# Fitting a nanobody to a methionine-rich site on a YtkA-like protein

How does a binder grip a surface where oily side chains lie among charges and exposed backbone? This site on a YtkA-like domain-containing protein from Macrococcus poses that problem. Its loops and strands set several methionines, an isoleucine, a proline and a tryptophan beside polar groups that are costly to pull away from water.

Target sequence: MKKVLLLMVVSMLLVACNGKKEIKVEEQPKANEMSRFSVKITEGGKAVDDFKGTATFQMKGMDHGTIEANLNHQQDGIYENEIKLPMAGKWTAKIKGNNIDKTIELDIK

Starting nanobody: QLQLVESGGGLVQAGGSMRLSCAASRNIRNLLVGWHRQAPGKQRELVAKIWGTAPYYADSVKGRFTISRDNTKNTVYLQMNSLKVEDTAVYYCAAENPQTLEEYWGQGTQVTVSS

Folding the sequences together gives this model.
């Protein structure tokens, strides 16, 4: 009984450690000026502090004209850089690295 | 370096049309390209810009002016319709690299709208 319960608890902890990877925009950039972009990256609710990758920005409906920035780790799953987006409007930011490949929609003012 | 050369300016009557061209010395596909103008005694102002195929216009010209580009000819155009005396200015072609923030400017072309 104790050995079976311990095994079930360990299995549940392993599942929690391999939880869903999520990206939340903490600060979006502004159009027409250098401004901060930052995201929080979590896995199973825990901060991911070893992400190495980029953000690639593109206006929706366009097939070229991308703007790329490295994502620099700040702390507690927060990654950032400064970027200048040349237009206001609907953009996508593709966050890619460490087996993460997620696209976020932004409404840039 | 990138060189920009404007052409097509001149004298036109109010209500008329004019098309400006900006020839670039190399590829402009990945640049923010546009037109600014400066009337006598005024600050230079953005008229129109284009990123990829997405244009932007100042409110004062919206509906009257159309920016376009032909990347195969490294050329940017400004079609100006329903011209007003207040459109009188030197018009400058400009480009910016959004990765490096480097700016490039033409020497300008005079547009004069007479009543």
């Amino acid at each position: 009984m104790k050995k079976v319960l311990l095994l079930m608890v360990v299995s549940m902890l392993l599942v929690a450690c391999n939880g869903k990877k999520e990206i939340k925009v903490e600060e979006q950039p502004k159009a027409n000026e250098m401004s901060r972009f930052s995201v929080k990256i979590t896995e199973g609710g825990k901060a991911v502090d070893d992400f190495k990758g980029t953000a690639t920005f593109q206006m929706k409906g366009m097939d070229h004209g991308t703007i790329e920035a490295n994502l620099n780790h700040q702390q507690d799953g927060i990654y950032e850089n400064e970027i200048k987006l040349p237009m206001a409007g609907k953009w996508t930011a593709k966050i890619k690295g460490n087996n993460i490949d997620k696209t976020i929609e932004l409404d840039i003012k | 370096q990138l060189q920009l050369v404007e052409s097509g300016g001149g004298l036109v009557q109010a209500g008329g049309s004019m098309r400006l061209s900006c020839a670039a010395s190399r590829n402009i596909r990945n640049l923010l390209v546009g037109w600014h103008r400066q009337a006598p005694g005024k600050q230079r102002e953005l008229v129109a810009k284009i990123w990829g195929t997405a244009p932007y216009y100042a409110d004062s010209v919206k509906g009257r002016f159309t920016i376009s580009r032909d990347n195969t000819k490294n050329t940017v155009y400004l079609q100006m319709n329903s011209l007003k005396v207040e459109d009188t200015a030197v018009y400058y072609c400009a480009a910016e690299n959004p990765q490096t923030l480097e700016e490039y400017w033409g020497q300008g072309t005079q547009v004069t709208v007479s009543s």

All structures here are predicted, and each binding outcome is computed from them rather than measured. Residues are numbered sequentially along each chain, not by an antibody scheme, and belong to the nanobody unless marked as the target's. Each step makes one or more replacements in the current lead, initially the starting nanobody, and is compared with it. Only replacements that make a new lead carry forward.

## CDR3 along the target's strand

What does Q99->R do in CDR3?

Result: Predicted binding is weaker. Glutamine and arginine both form a hydrogen bond to the backbone of target E68, so the contacts do not explain the loss. The longer, charged side chain may simply cost more to hold in place.

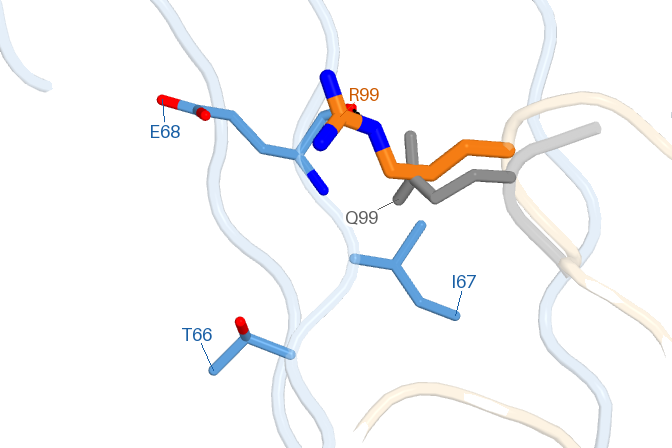
Q99->R beside target T66, I67 and E68, with the old side chain gray, the new one orange and the target's residues blue. Each close-up shows one of several predicted models, with close polar atoms joined by dashes; the description keeps to bonds found in a majority of the models.

How does the neighboring replacement P98->V fare?

Result: It is predicted to boost binding, and this design becomes the current lead. Proline rests against target I67, whereas valine reaches both I67 and P86 of the target. Its small, branched hydrocarbon probably suits the space between these two nonpolar residues.

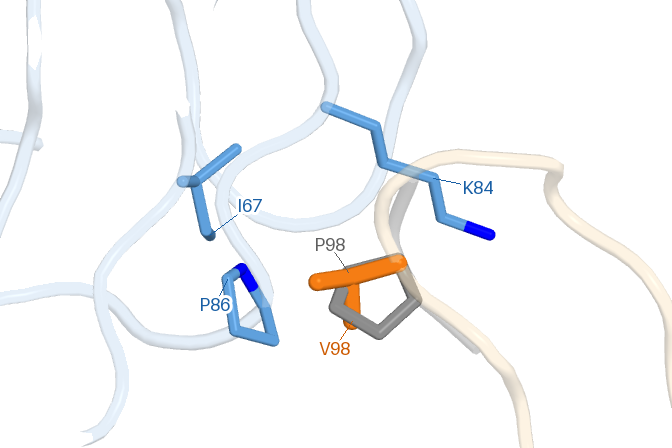
P98->V with target I67, K84 and P86.

## CDR1 and CDR2 around the target's M62 loop

What follows from T53->D in CDR2?

Result: Predicted binding weakens. Threonine only grazes target M62, and aspartate brushes target M62 and H64 without forming a firm contact. A negative charge near methionine may give up some hydration for little in return.

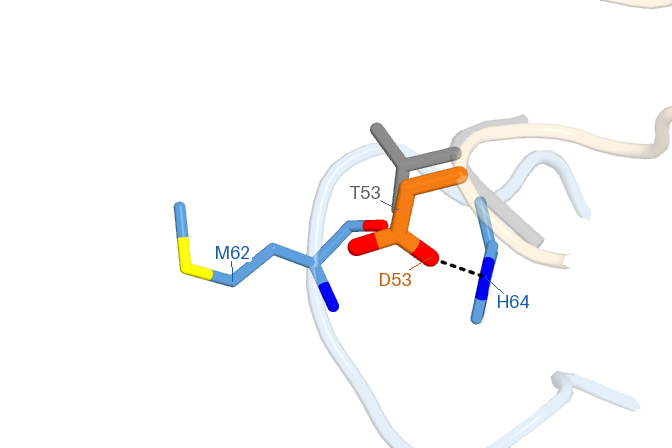
T53->D near target M62 and H64.

What happens with R29->K/I50->N, in CDR1 and CDR2?

Result: Predicted binding is far weaker. Lysine lies against target H64 as arginine does, while asparagine loses isoleucine's faint contact with target M87. Nearby, A54 parts from target M59 and Y56 from target M87. A polar residue at position 50 may unsettle CDR2, although this step does not separate the two replacements.

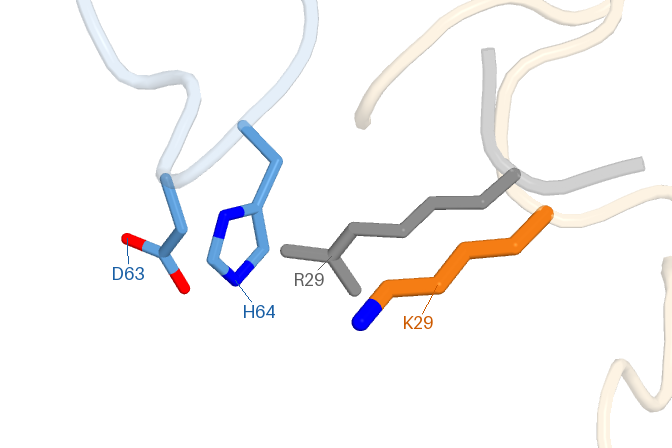
R29->K with target D63 and H64.

How does CDR2 respond to G52->F/T53->K?

Result: Predicted binding is stronger, and both replacements enter the current lead. Glycine scarcely reaches target M62 and H64, but phenylalanine lies against both and against target G65. Position 53 still only skims target M62. The gain comes despite R29 losing its packing with target H64, and W51 with target W91. The ring covering this loop is a plausible cause, but the pair shares the credit here.

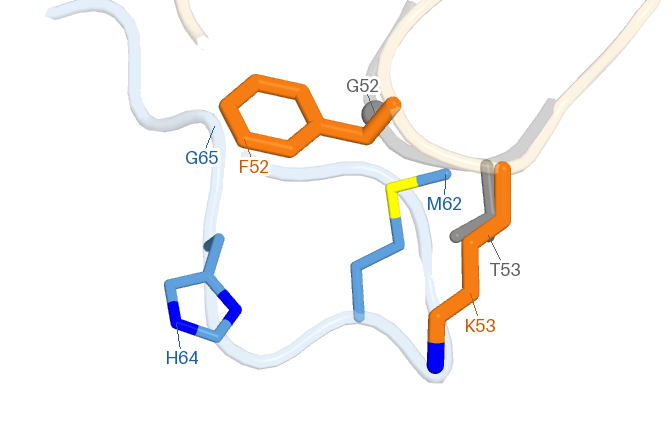
G52->F/T53->K beside target M62, H64 and G65.

## CDR2 and the patch at target P86 and M87

Does Y57->D, further along CDR2, make a difference?

Result: It is predicted to diminish binding. Neither side chain keeps a steady contact with the target, and W51 even gains one with target I67, so the contacts leave the loss unexplained. Tyrosine may help support the nanobody's own structure.

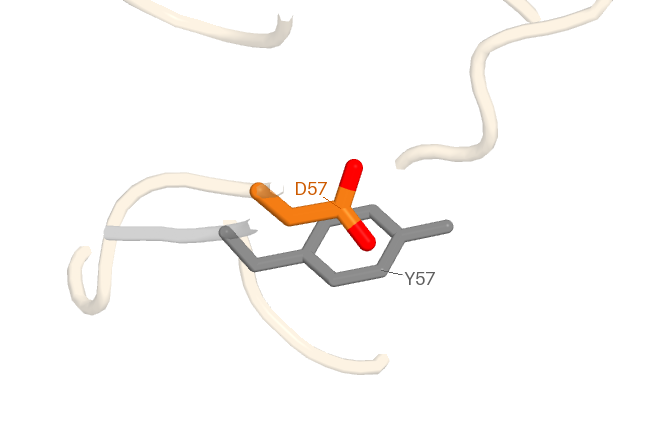
Y57->D, with no target residue close enough to be drawn.

What comes of I50->M/V98->L?

Result: Predicted binding is about the same, so the current lead keeps I50 and V98. Methionine, like isoleucine, just brushes target M87. Leucine retains valine's contacts with target I67 and P86 and adds target K84, while W51 gains target I67 and A54 gains target M87. These hydrophobic exchanges seem tolerated together, but their extra contacts bring no clear benefit.

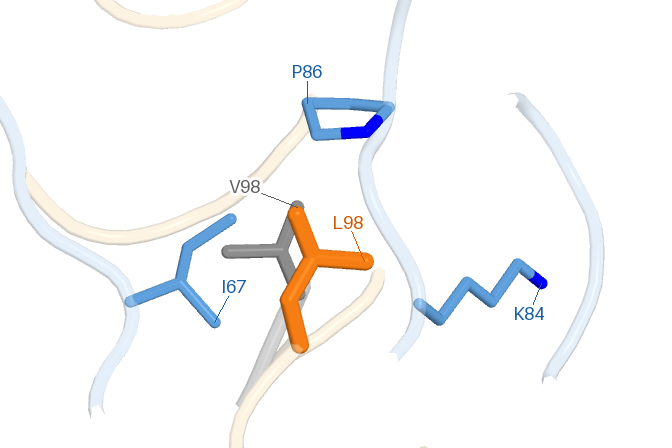
V98->L among target I67, K84 and P86.

What is the effect of F52->R?

Result: It is predicted to diminish binding sharply. Arginine stays against target H64 and G65 and forms a salt bridge with target D63, but gives up phenylalanine's contact with target M62. A charge pair competing with water probably cannot repay the loss of an aromatic ring against methionine.

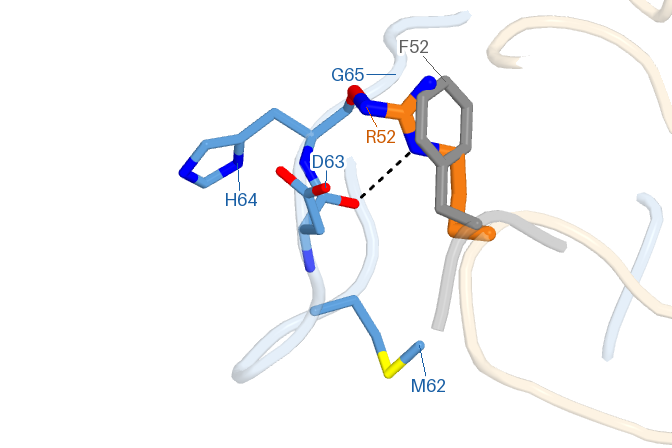
F52->R with target M62, D63, H64 and G65.

Where does K53->T/Y56->D leave the design?

Result: Its predicted binding is weaker. Position 53 trades a glancing contact with target M62 for one with target D63. Aspartate at 56 still meets target M87, but a carboxylate is probably a poorer partner for methionine than tyrosine's ring. W51 gains target I67 while losing target G65, and F52 loses target M62. Either replacement could contribute.

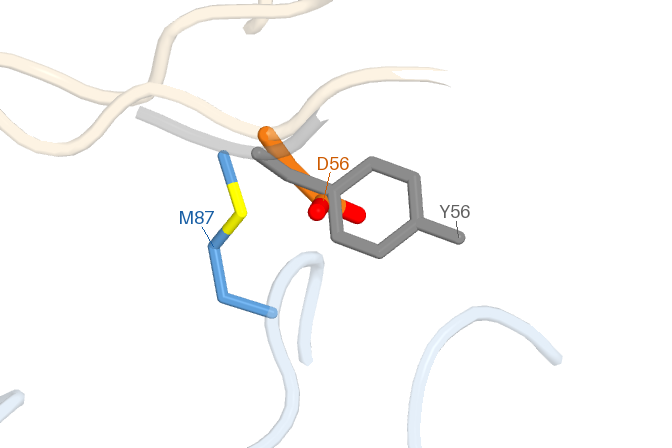
Y56->D beside target M87.

## CDR1 and its neighboring loops

What does N30->K do in CDR1?

Result: It is predicted to boost binding, and K30 joins the current lead. Neither asparagine nor lysine holds a steady contact with the target. The visible change is at W51, which gains target M62, I67 and W91 while letting go of target M87. The benefit may therefore be indirect, through a different seating of this tryptophan.

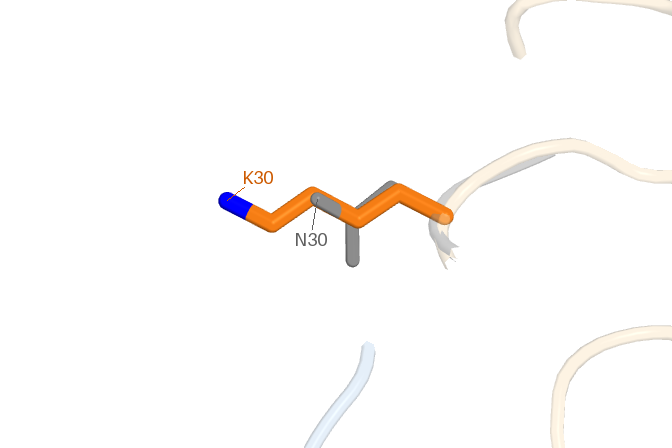
N30->K, with no target residue near enough to appear.

How does R29->V/L32->D compare?

Result: Predicted binding is essentially unchanged, and neither replacement is kept. Valine drops arginine's faint contact with target H64, and aspartate sits against target P86 as leucine does. E96 gains packing against target K84, while A54 loses target M59. At least in this pairing, position 32 does not seem to need a hydrophobic side chain.

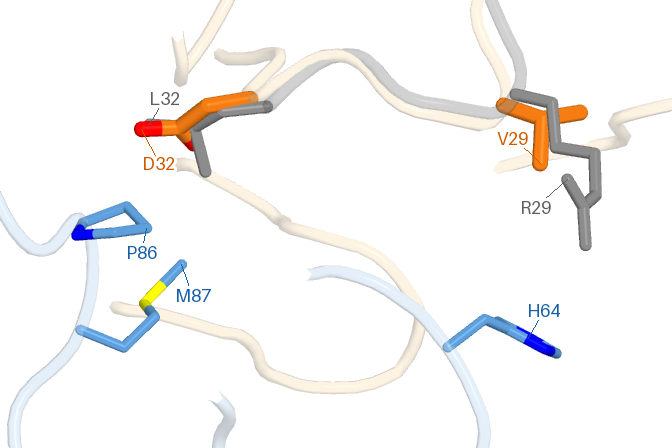
R29->V/L32->D with target H64, P86 and M87.

What happens when F52->G restores the original glycine in CDR2?

Result: Predicted binding becomes weaker. The ring's contacts with target M62, H64 and G65 shrink to a light touch on target H64, and W51 exchanges target I67 for target M87. Because K53 stays in place, this step isolates position 52 and supports a contribution from phenylalanine itself.

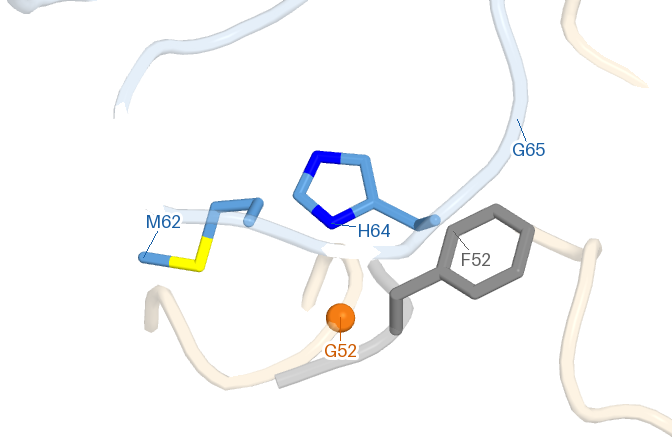
F52->G beside target M62, H64 and G65.

What does R29->H/L101->K bring to CDR1 and CDR3?

Result: The pair is predicted to diminish binding greatly. Histidine loses arginine's marginal contact with target H64. Leucine at 101 lies against target M34 and K84, whereas lysine keeps only the methionine contact. Placing a positive charge near target K84 is a likely cause, though L101->K is not tested alone.

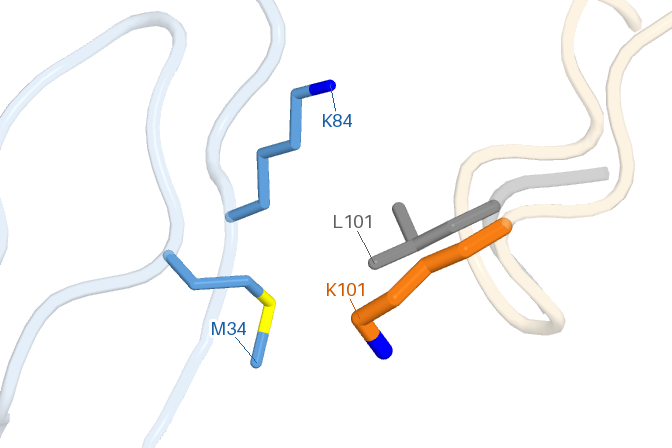
L101->K with target M34 and K84.

How does R29->V behave by itself?

Result: Predicted binding stays about level, and the current lead retains R29. Valine has no steady contact with the target, so arginine's light touch on target H64 appears dispensable. This points toward I50->N and L101->K as the causes of the large losses in their pairs, without proving it, since those pairs put other residues at 29.

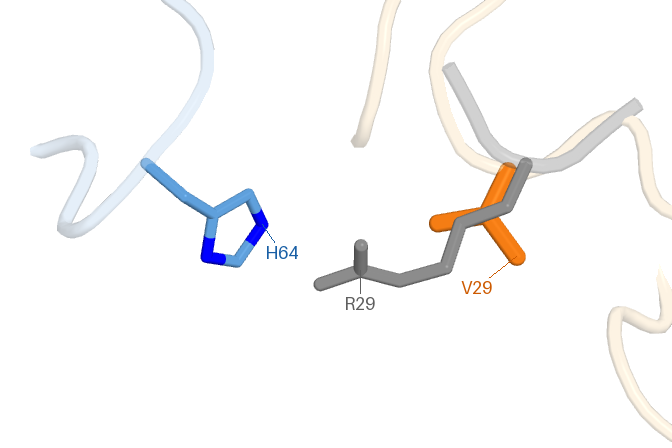
R29->V near target H64.

## The surface around target I67 and P86

What is the outcome of L32->W in CDR1?

Result: Predicted binding is much weaker. Leucine rests on target P86, but the tryptophan design yields no reliable bound arrangement, so its contacts cannot be read. Since the smaller aspartate is tolerated here, excess bulk is a reasonable guess.

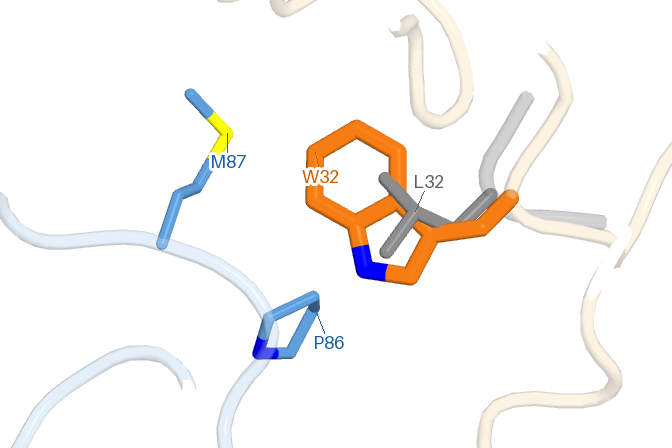
L32->W with target P86 and M87.

What does W51->Q mean for the interface?

Result: It is predicted to diminish binding severely. This CDR2 tryptophan spans target M59, M62, G65, I67, P86 and W91, and with glutamine the nanobody cannot be placed on the target with confidence. A small polar amide probably cannot substitute for a broad ring across this largely nonpolar surface.

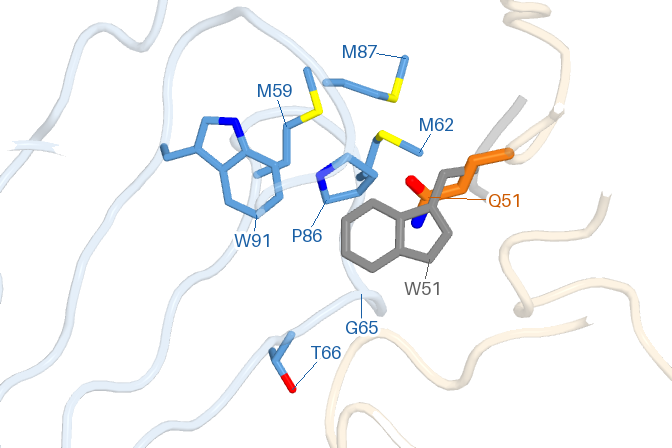
W51->Q amid target M59, M62, G65, P86, M87 and W91.

How does V98->I play out in CDR3?

Result: Predicted binding is weaker. Isoleucine keeps valine's contacts with target I67 and P86 and adds target K84, but W51 loses target M62 and W91 while gaining target M87. The equally large leucine is tolerated alongside I50->M in an earlier lead, so shape may matter more than size, perhaps through its effect on W51.

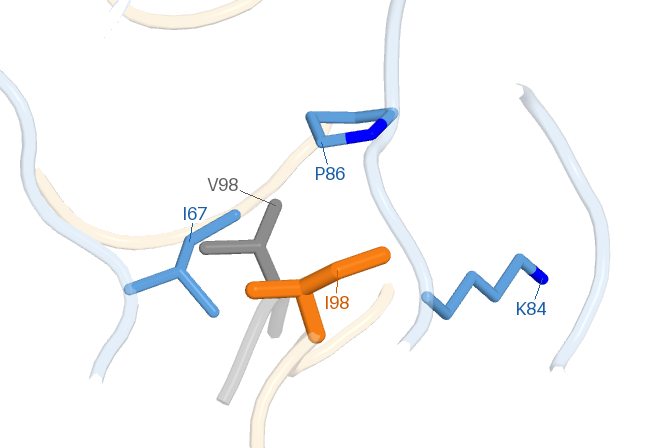
V98->I with target I67, K84 and P86.

## The whole interface

The best design overall carries N30->K/G52->F/T53->K/P98->V. Its predicted binding is far stronger than that of the starting nanobody, and its interface is modelled with confidence.

Final sequence: QLQLVESGGGLVQAGGSMRLSCAASRNIRKLLVGWHRQAPGKQRELVAKIWFKAPYYADSVKGRFTISRDNTKNTVYLQMNSLKVEDTAVYYCAAENVQTLEEYWGQGTQVTVSS

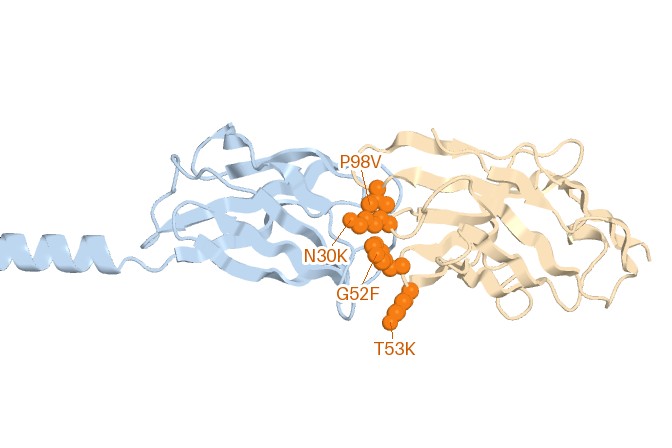
The whole final complex, with the target pale blue, the binder pale orange and the side chains that differ from the start as orange spheres.

What does this target want from a binder? The predictions favor an aromatic center in CDR2, with W51 spread over the target's methionine-rich surface and F52 covering target M62, H64 and G65. Around it they favor modest hydrophobic side chains: valine at 98 against target I67 and P86, and probably leucine at 101 against target M34 and K84. L32 on target P86, A54 on target M59 and Y56 on target M87 complete the packing, though position 32 also accepts aspartate.

Polar contacts accompany this core. Q99 forms a hydrogen bond to the backbone of target E68 and is preferred over arginine. K49 bonds to target N32 and the backbone of target P86, and E96 forms a salt bridge with target K84, although neither position is varied. Away from direct contact, the predictions favor lysine at 30, tyrosine at 57 and probably a hydrophobic residue at 50.

They disfavor giving up the rings at 51 or 52, placing tryptophan at 32 or isoleucine at 98, and introducing aspartate at 53 or 57. Aspartate at 56 and lysine at 101 are suspect on the evidence of paired replacements. An added contact, even a salt bridge, is not expected to help if it loosens the aromatic packing against the target's methionines.